# Side-chain changes in a nanobody designed against a Roadblock/LAMTOR2 domain-containing protein

Target sequence: MRDRLMQDILEHEGIQWVALIGPDALPIANAPDNPDAEAIVANWHGLDFLASETPAKMMIRTNEAILLSNRVDENRILLAVASQAVNVGSARSVLQDAAARILDLP

Starting nanobody (VHH) sequence: EVQLVESGGGLVQPGGSLTLSCAASGFTVSDYNMAWYRQAPGKKRELVAAIYIDGSTFYMDSVKGRFTISRDNAKNSVYLQMNSLRAEDTAVYYCARLNIDNPLYVSWGQGTLVTVSS

Co-folded model of the target and the binder:
């Protein structure tokens, strides 16, 4: 269940929001549900997360947050917004595990 | 205080053009990613176009080649030039400031109505 996998990511201490981003860089799912999800993702359209030359995993630290991404496949990426206090190593591991499990779903 | 004030909406025939303006105060538009969204009756708000700090742009597929987003740093304003308008472009258009420090926060204008009808 993709929704359950999204909730499992959110249970990690420090992860505040997560989205599965699909073709055309549009959010397919997000947790918790945020009516501004498209705007939040729009900050990252300039990075072109789906381009083949873009790294499969990215981290961006801002003044107030850490953003983590993990490519699922050619057409889908997980993006998480986390607090500055997040344990990056374990948050990265949770995202990587979730991306692999989403890829295995029928 | 962050404010975004949209203007330029109105009634236009199919195939016509409009320019929307977003006057910003309380911040410098070139320091933020800026976007236009629209919401048609009974639909979710959708991203139309974005202009990023580095000047690169994004457009939704249905408006590519018809709409152009731009900014004027001297006037602290963002624009959406809309050409070849279609009935499906009818919506309230919103200017948005995207927060690069905390991406979960978005600032919105009040919106300006665009009606495309014969």

The target is a Roadblock/LAMTOR2 domain-containing protein, and the site centres on its helical stretch from E38 to G46. This helix presents small nonpolar side chains at A39 and A42, an amide at N43, and larger groups at I40, W44 and H45. The strand residues W17 and V81 add hydrophobic surface, while loops contribute D36 and the segment from T62 to A65. With D36, E38 and E64, the site is acidic in character. Both chains are numbered sequentially, without an antibody numbering scheme.

The starting nanobody engages this surface mainly through CDR3, supported by N33 in CDR1, Y52 and F58 in CDR2, and the framework residues Y37 and W108. Every structure and binding effect described here is a computational prediction, not a measurement. Each variant is made from, and compared with, the working design, meaning the best sequence up to that point.

1. L104M, in CDR3, ranks worse than the starting design. The binder's L104 rests against target W17 and V81, a hydrophobic surface well suited to a branched aliphatic side chain. Methionine is also nonpolar, but it is unbranched and more flexible, and may fill this space less snugly. The variant cannot be placed reliably on the target, so this explanation is an inference from the leucine's contacts.

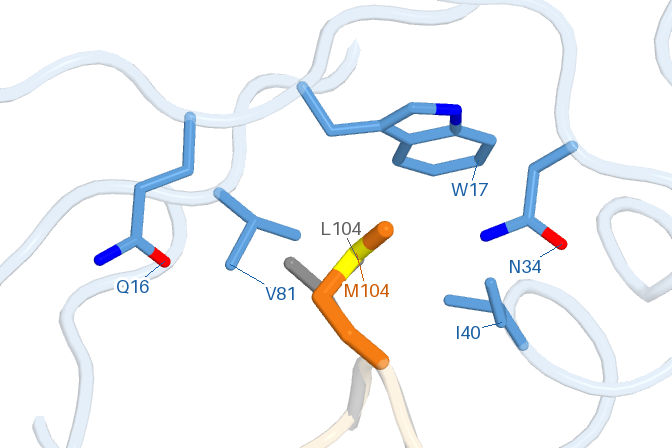
The L104M change among target Q16, W17, N34, I40 and V81, with the old side chain in gray, the new one in orange and target residues in blue. Here and below, any dashes link polar atoms that lie close in one sampled model; the discussion ignores those that don't recur across predictions.

2. L104T is computed to be unfavorable. Threonine is shorter than leucine and would bring a hydroxyl toward the nonpolar faces of target W17 and V81, although no dependable structure shows where it lies. Taken with the methionine result, this suggests that the position needs both the hydrophobicity and the shape of leucine, which is retained.

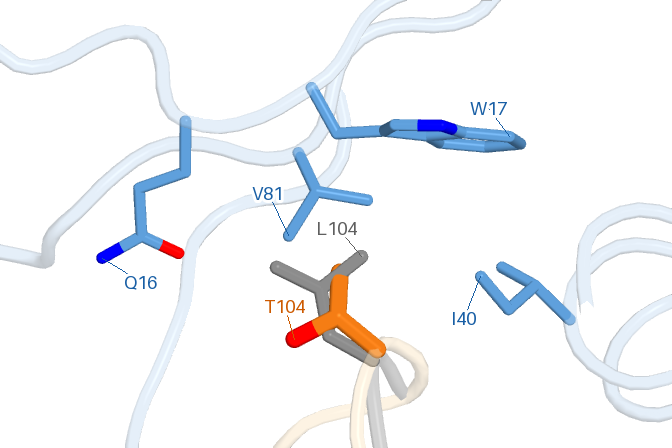
The L104T change with target Q16, W17, I40 and V81.

3. L98N together with D101L, both in CDR3, gives a poorer predicted binder. In the working design, L98 lies across A39, A42 and N43 of the target helix. The binder's D101 hydrogen-bonds to target N63 through its side chain, and to T62 and the backbone of E64 through its own backbone. The variant thus puts an amide on a largely nonpolar patch and a hydrocarbon beside a polar loop. Either mismatch could be responsible, but the changes are made together and the resulting binding mode is uncertain.

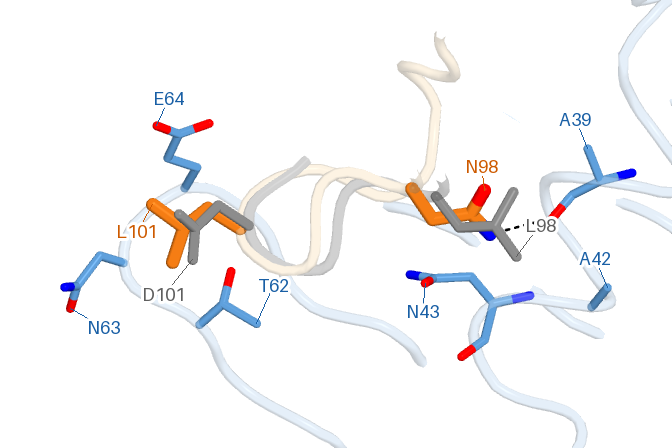
The L98N and D101L changes with target A39, A42, N43, T62, N63 and E64.

4. L98V is expected to reduce affinity. Valine preserves the nonpolar character that leucine offers to target A39, A42 and N43, but is shorter by one carbon and branches closer to the backbone. Alanines project only a little from a helix, so the binder may need leucine's length to reach them. The variant yields no trustworthy complex in which to check this.

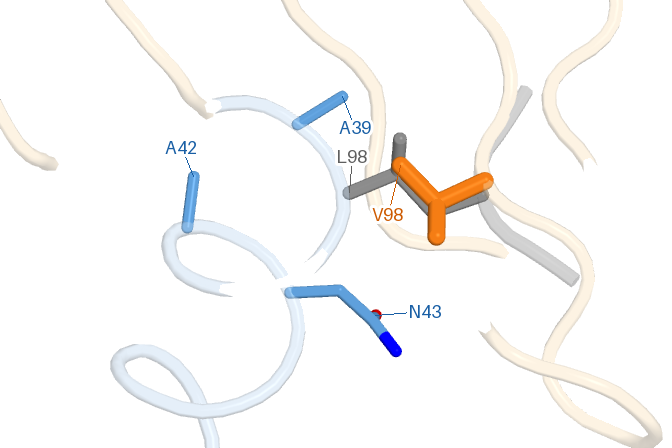
The L98V change beside target A39, A42 and N43.

5. L104F ranks worse. An aromatic ring could in principle pair with target W17 and cover V81, as leucine does, but the modelling does not settle on a bound arrangement. Phenylalanine may be too broad or rigid for the space. With flexible, small polar and aromatic replacements all disfavored, the particular fit of leucine appears to matter more than hydrophobicity alone.

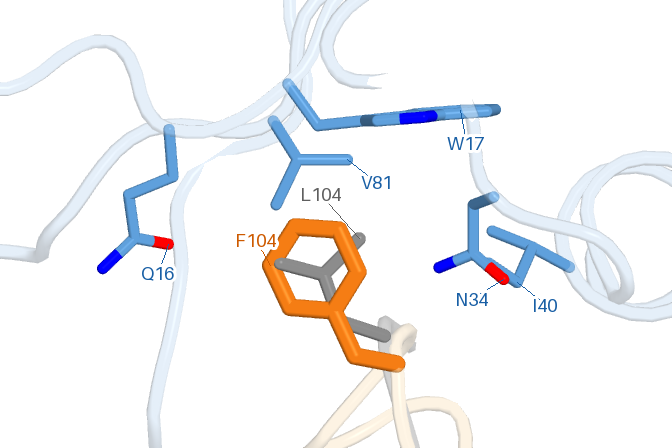
The L104F change with target Q16, W17, N34, I40 and V81.

6. D101I makes the nanobody a poorer predicted binder. The binder's aspartate lies close to the like charge of target E64, and isoleucine would remove that repulsion. It also cannot form the side-chain hydrogen bond to target N63, and its branching may disturb the backbone pairing with T62 and E64. Its actual contacts are unresolved, but the outcome suggests that these polar interactions are worth more than the relief of charge.

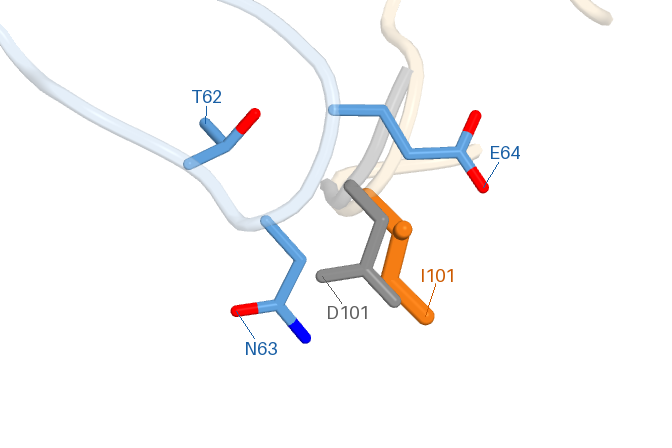
The D101I change next to target T62, N63 and E64.

7. P103I, in CDR3, is computed to be unfavorable. The binder's P103 nestles against target A65, L67 and V81. Isoleucine matches that nonpolar chemistry, yet it is bulkier and lacks the ring that restrains the backbone. Proline may therefore serve both as a compact contact and as a brace for the loop, though the variant's placement is too uncertain to separate these roles.

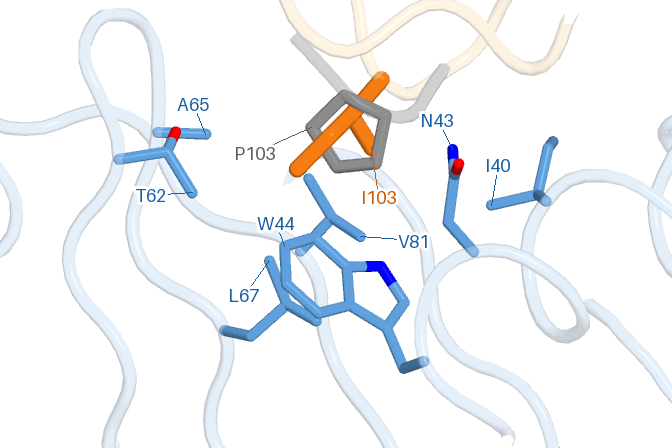
The P103I change among target residues including W44, A65, L67 and V81.

8. I100R, also in CDR3, is expected to reduce affinity. The binder's I100 only grazes target N43 and T62, so lost contacts do little to explain the result, and no reliable position emerges for the arginine. A long, charged side chain may be hard to accommodate here, even though the wider site is acidic.

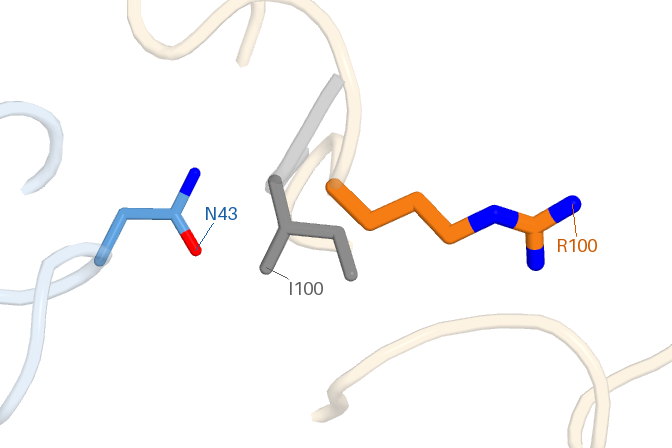
The I100R change near target N43.

9. N33S, in CDR1, ranks worse. The binder's N33 forms a hydrogen bond with target N43, a pairing in which each amide can act as donor or acceptor. Serine can also hydrogen-bond, but its shorter side chain probably does not span the same gap. That reading rests on the original contact, since the variant has no well-defined binding mode.

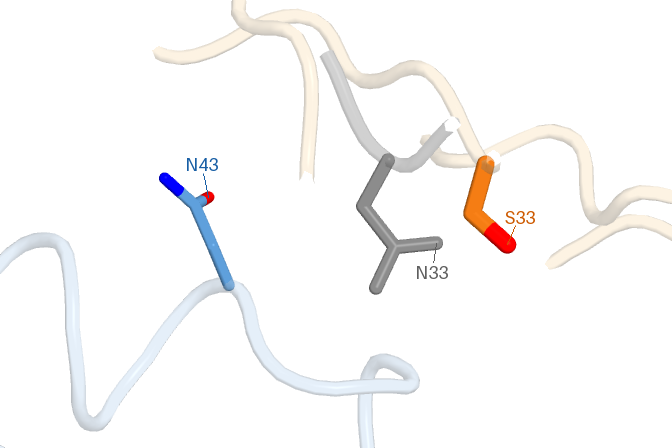
The N33S change beside target N43.

10. N99F combined with P103Q, both in CDR3, is computed to be unfavorable. The binder's N99 makes only marginal contact with target N43, whereas P103 occupies the nonpolar patch at A65, L67 and V81. Neither replacement can be located with confidence. Losing proline is a plausible cause, given P103I, but the large ring at position 99 may also contribute. The starting sequence remains the working design.

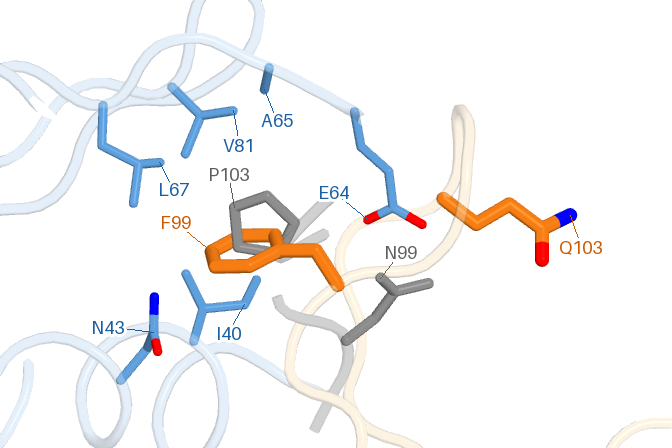
The N99F and P103Q changes with target I40, N43, E64, A65, L67 and V81.

11. N99D gives a better predicted binder. Aspartate is nearly the same size as asparagine and, like it, only brushes target N43. The differences appear at the binder's D101, which gains a hydrogen bond to the backbone of target N63 and no longer sits close to the negative charge of E64. The benefit thus seems indirect, perhaps arising from a small adjustment of CDR3 against the target loop. N99D enters the working design.

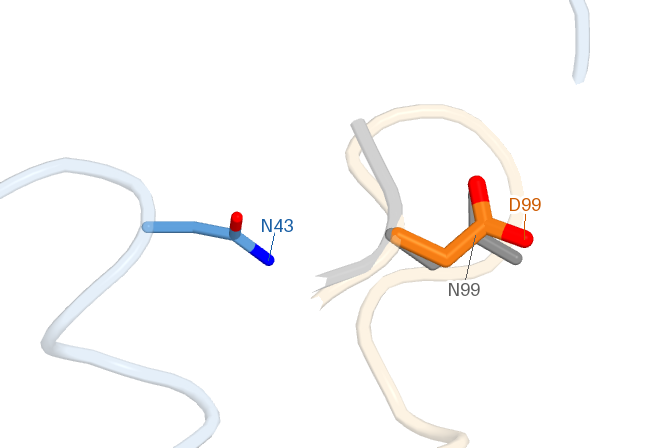
The N99D change near target N43.

12. F58Y in CDR2, made together with I100P in CDR3, is expected to enhance affinity. Tyrosine keeps the contact that phenylalanine makes with target H45. Position 100 shifts from target W44, which isoleucine touches in the working design, to N43, and the binder's Y52 also comes to lie against N43. Some hydrogen bonds are lost: those from binder Y37 and the L47 backbone to target E38, and that from binder D101 to the backbone of target N63. Proline may stiffen CDR3 in a useful shape, but neither change can be credited separately. Both are carried forward alongside N99D.

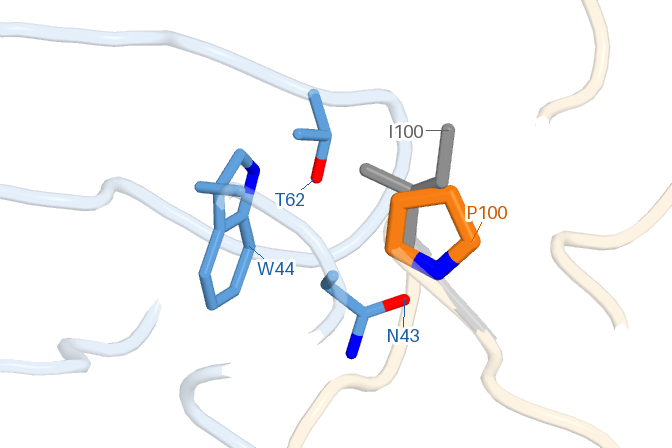
The I100P change with target N43, W44 and T62.

13. Y105D, in CDR3, is computed to be favorable. Neither tyrosine nor aspartate makes a persistent contact with the target, so the contacts do not explain the gain. A small charged residue may suit the loop's conformation or its exposure to water better than an aromatic ring, but this is conjecture. The working design now includes Y105D.

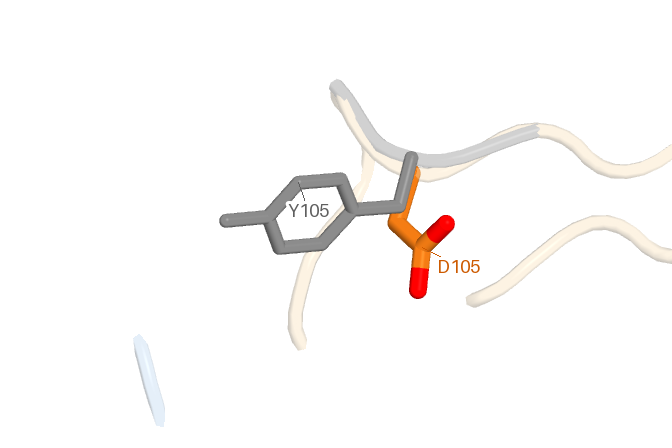
The Y105D change, with no target residue near enough to be drawn.

14. L98M ranks about level with the working design. Methionine covers target A39 and A42 just as leucine does. Elsewhere, binder Y37 gains a hydrogen bond to the backbone of target A39 and binder D101 comes to rest against N63, without a net advantage. Set beside L98V, this suggests that the position accepts a nonpolar side chain of sufficient reach. Leucine is kept.

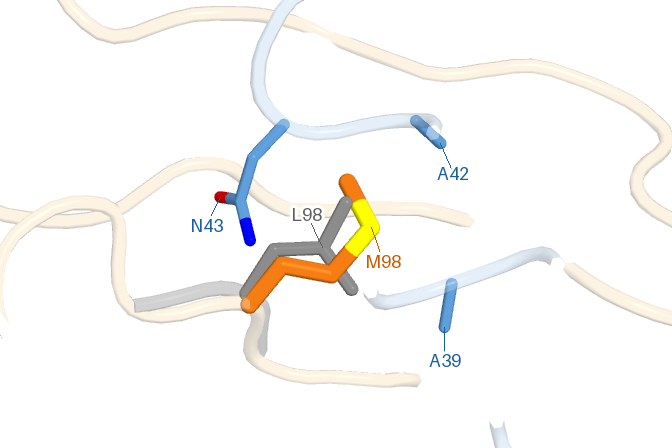
The L98M change beside target A39, A42 and N43.

15. V106R, in CDR3, produces a far poorer predicted binder. The binder's V106 sits against target D36 and A39, at the start of the helix. Although arginine could in principle form a salt bridge with D36, no credible bound arrangement is obtained. A likely inference is that this spot needs a compact side chain, and that nearby negative charge cannot offset the cost of fitting in a long, strongly hydrated one. Valine stays.

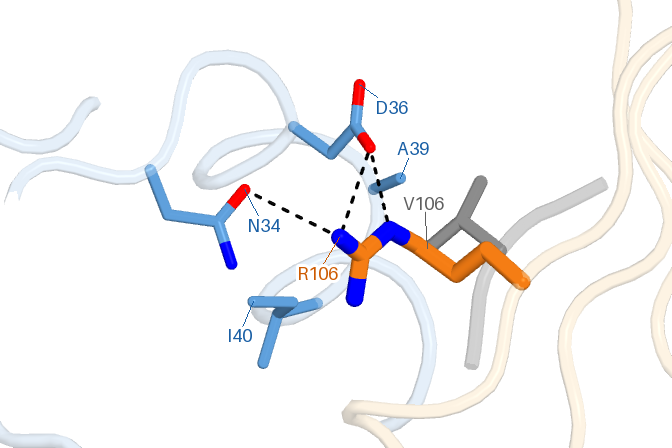
The V106R change with target N34, D36, A39 and I40.

16. Y58N, in CDR2, is computed to be roughly neutral. Asparagine gives up the tyrosine's contact with target H45 and finds no lasting partner of its own. The binder's Y52 moves its packing from target N43 to H45, the backbone of binder D99 gains a hydrogen bond to N43, and binder D101 settles against N63. These adjustments may compensate for the missing ring, which appears dispensable. The working design retains Y58.

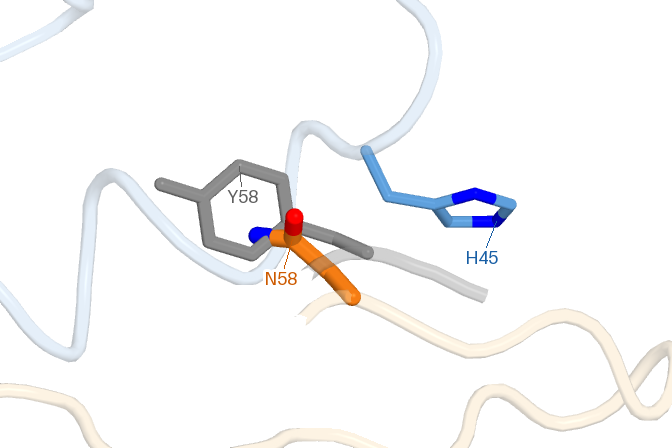
The Y58N change near target H45.

The best design overall carries F58Y, N99D, I100P and Y105D. It ranks far better than the starting nanobody, and its interface is predicted with moderate confidence.

Final nanobody sequence: EVQLVESGGGLVQPGGSLTLSCAASGFTVSDYNMAWYRQAPGKKRELVAAIYIDGSTYYMDSVKGRFTISRDNAKNSVYLQMNSLRAEDTAVYYCARLDPDNPLDVSWGQGTLVTVSS

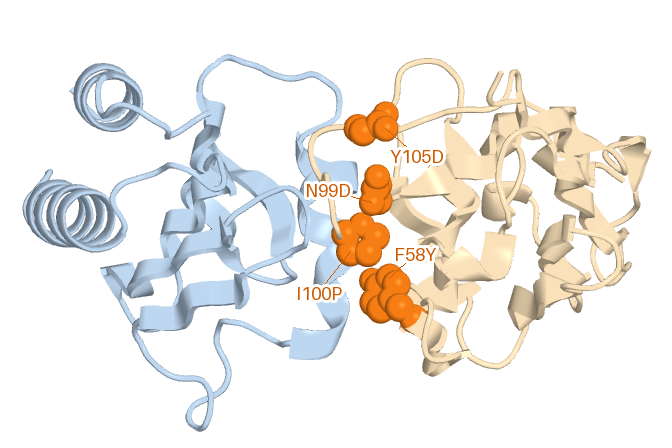
The whole final complex, with the target in pale blue, the binder in pale orange and the side chains that differ from the start as orange spheres.

Against this target, the predictions favor a CDR3 with closely fitted nonpolar side chains. Binder position 98 prefers leucine or methionine to reach target A39 and A42, and position 106 suits a compact valine against D36 and A39. Proline is favored at 103, where it meets target W44 and V81 in the final model, and leucine at 104, against W17, I40 and V81.

Polar contacts surround this core. The predictions favor keeping binder N33 for its hydrogen bonding to target N43, and D101 for its bonding to T62 and N63. In the final model, binder Y52 bonds to the backbone of target A42, W108 bonds to D36, and both Y37 and W108 touch A39, although these positions are untested. Position 58 tolerates either tyrosine or asparagine.

The computed gains come from positions at the margins of the interface: aspartate at 99 and 105, and proline at 100 in combination with tyrosine at 58. The predictions disfavor shortening N33 or L98, making D101 hydrophobic, and replacing P103 or L104. They also argue against arginine at 100 and especially at 106, despite the acidic residues of the site.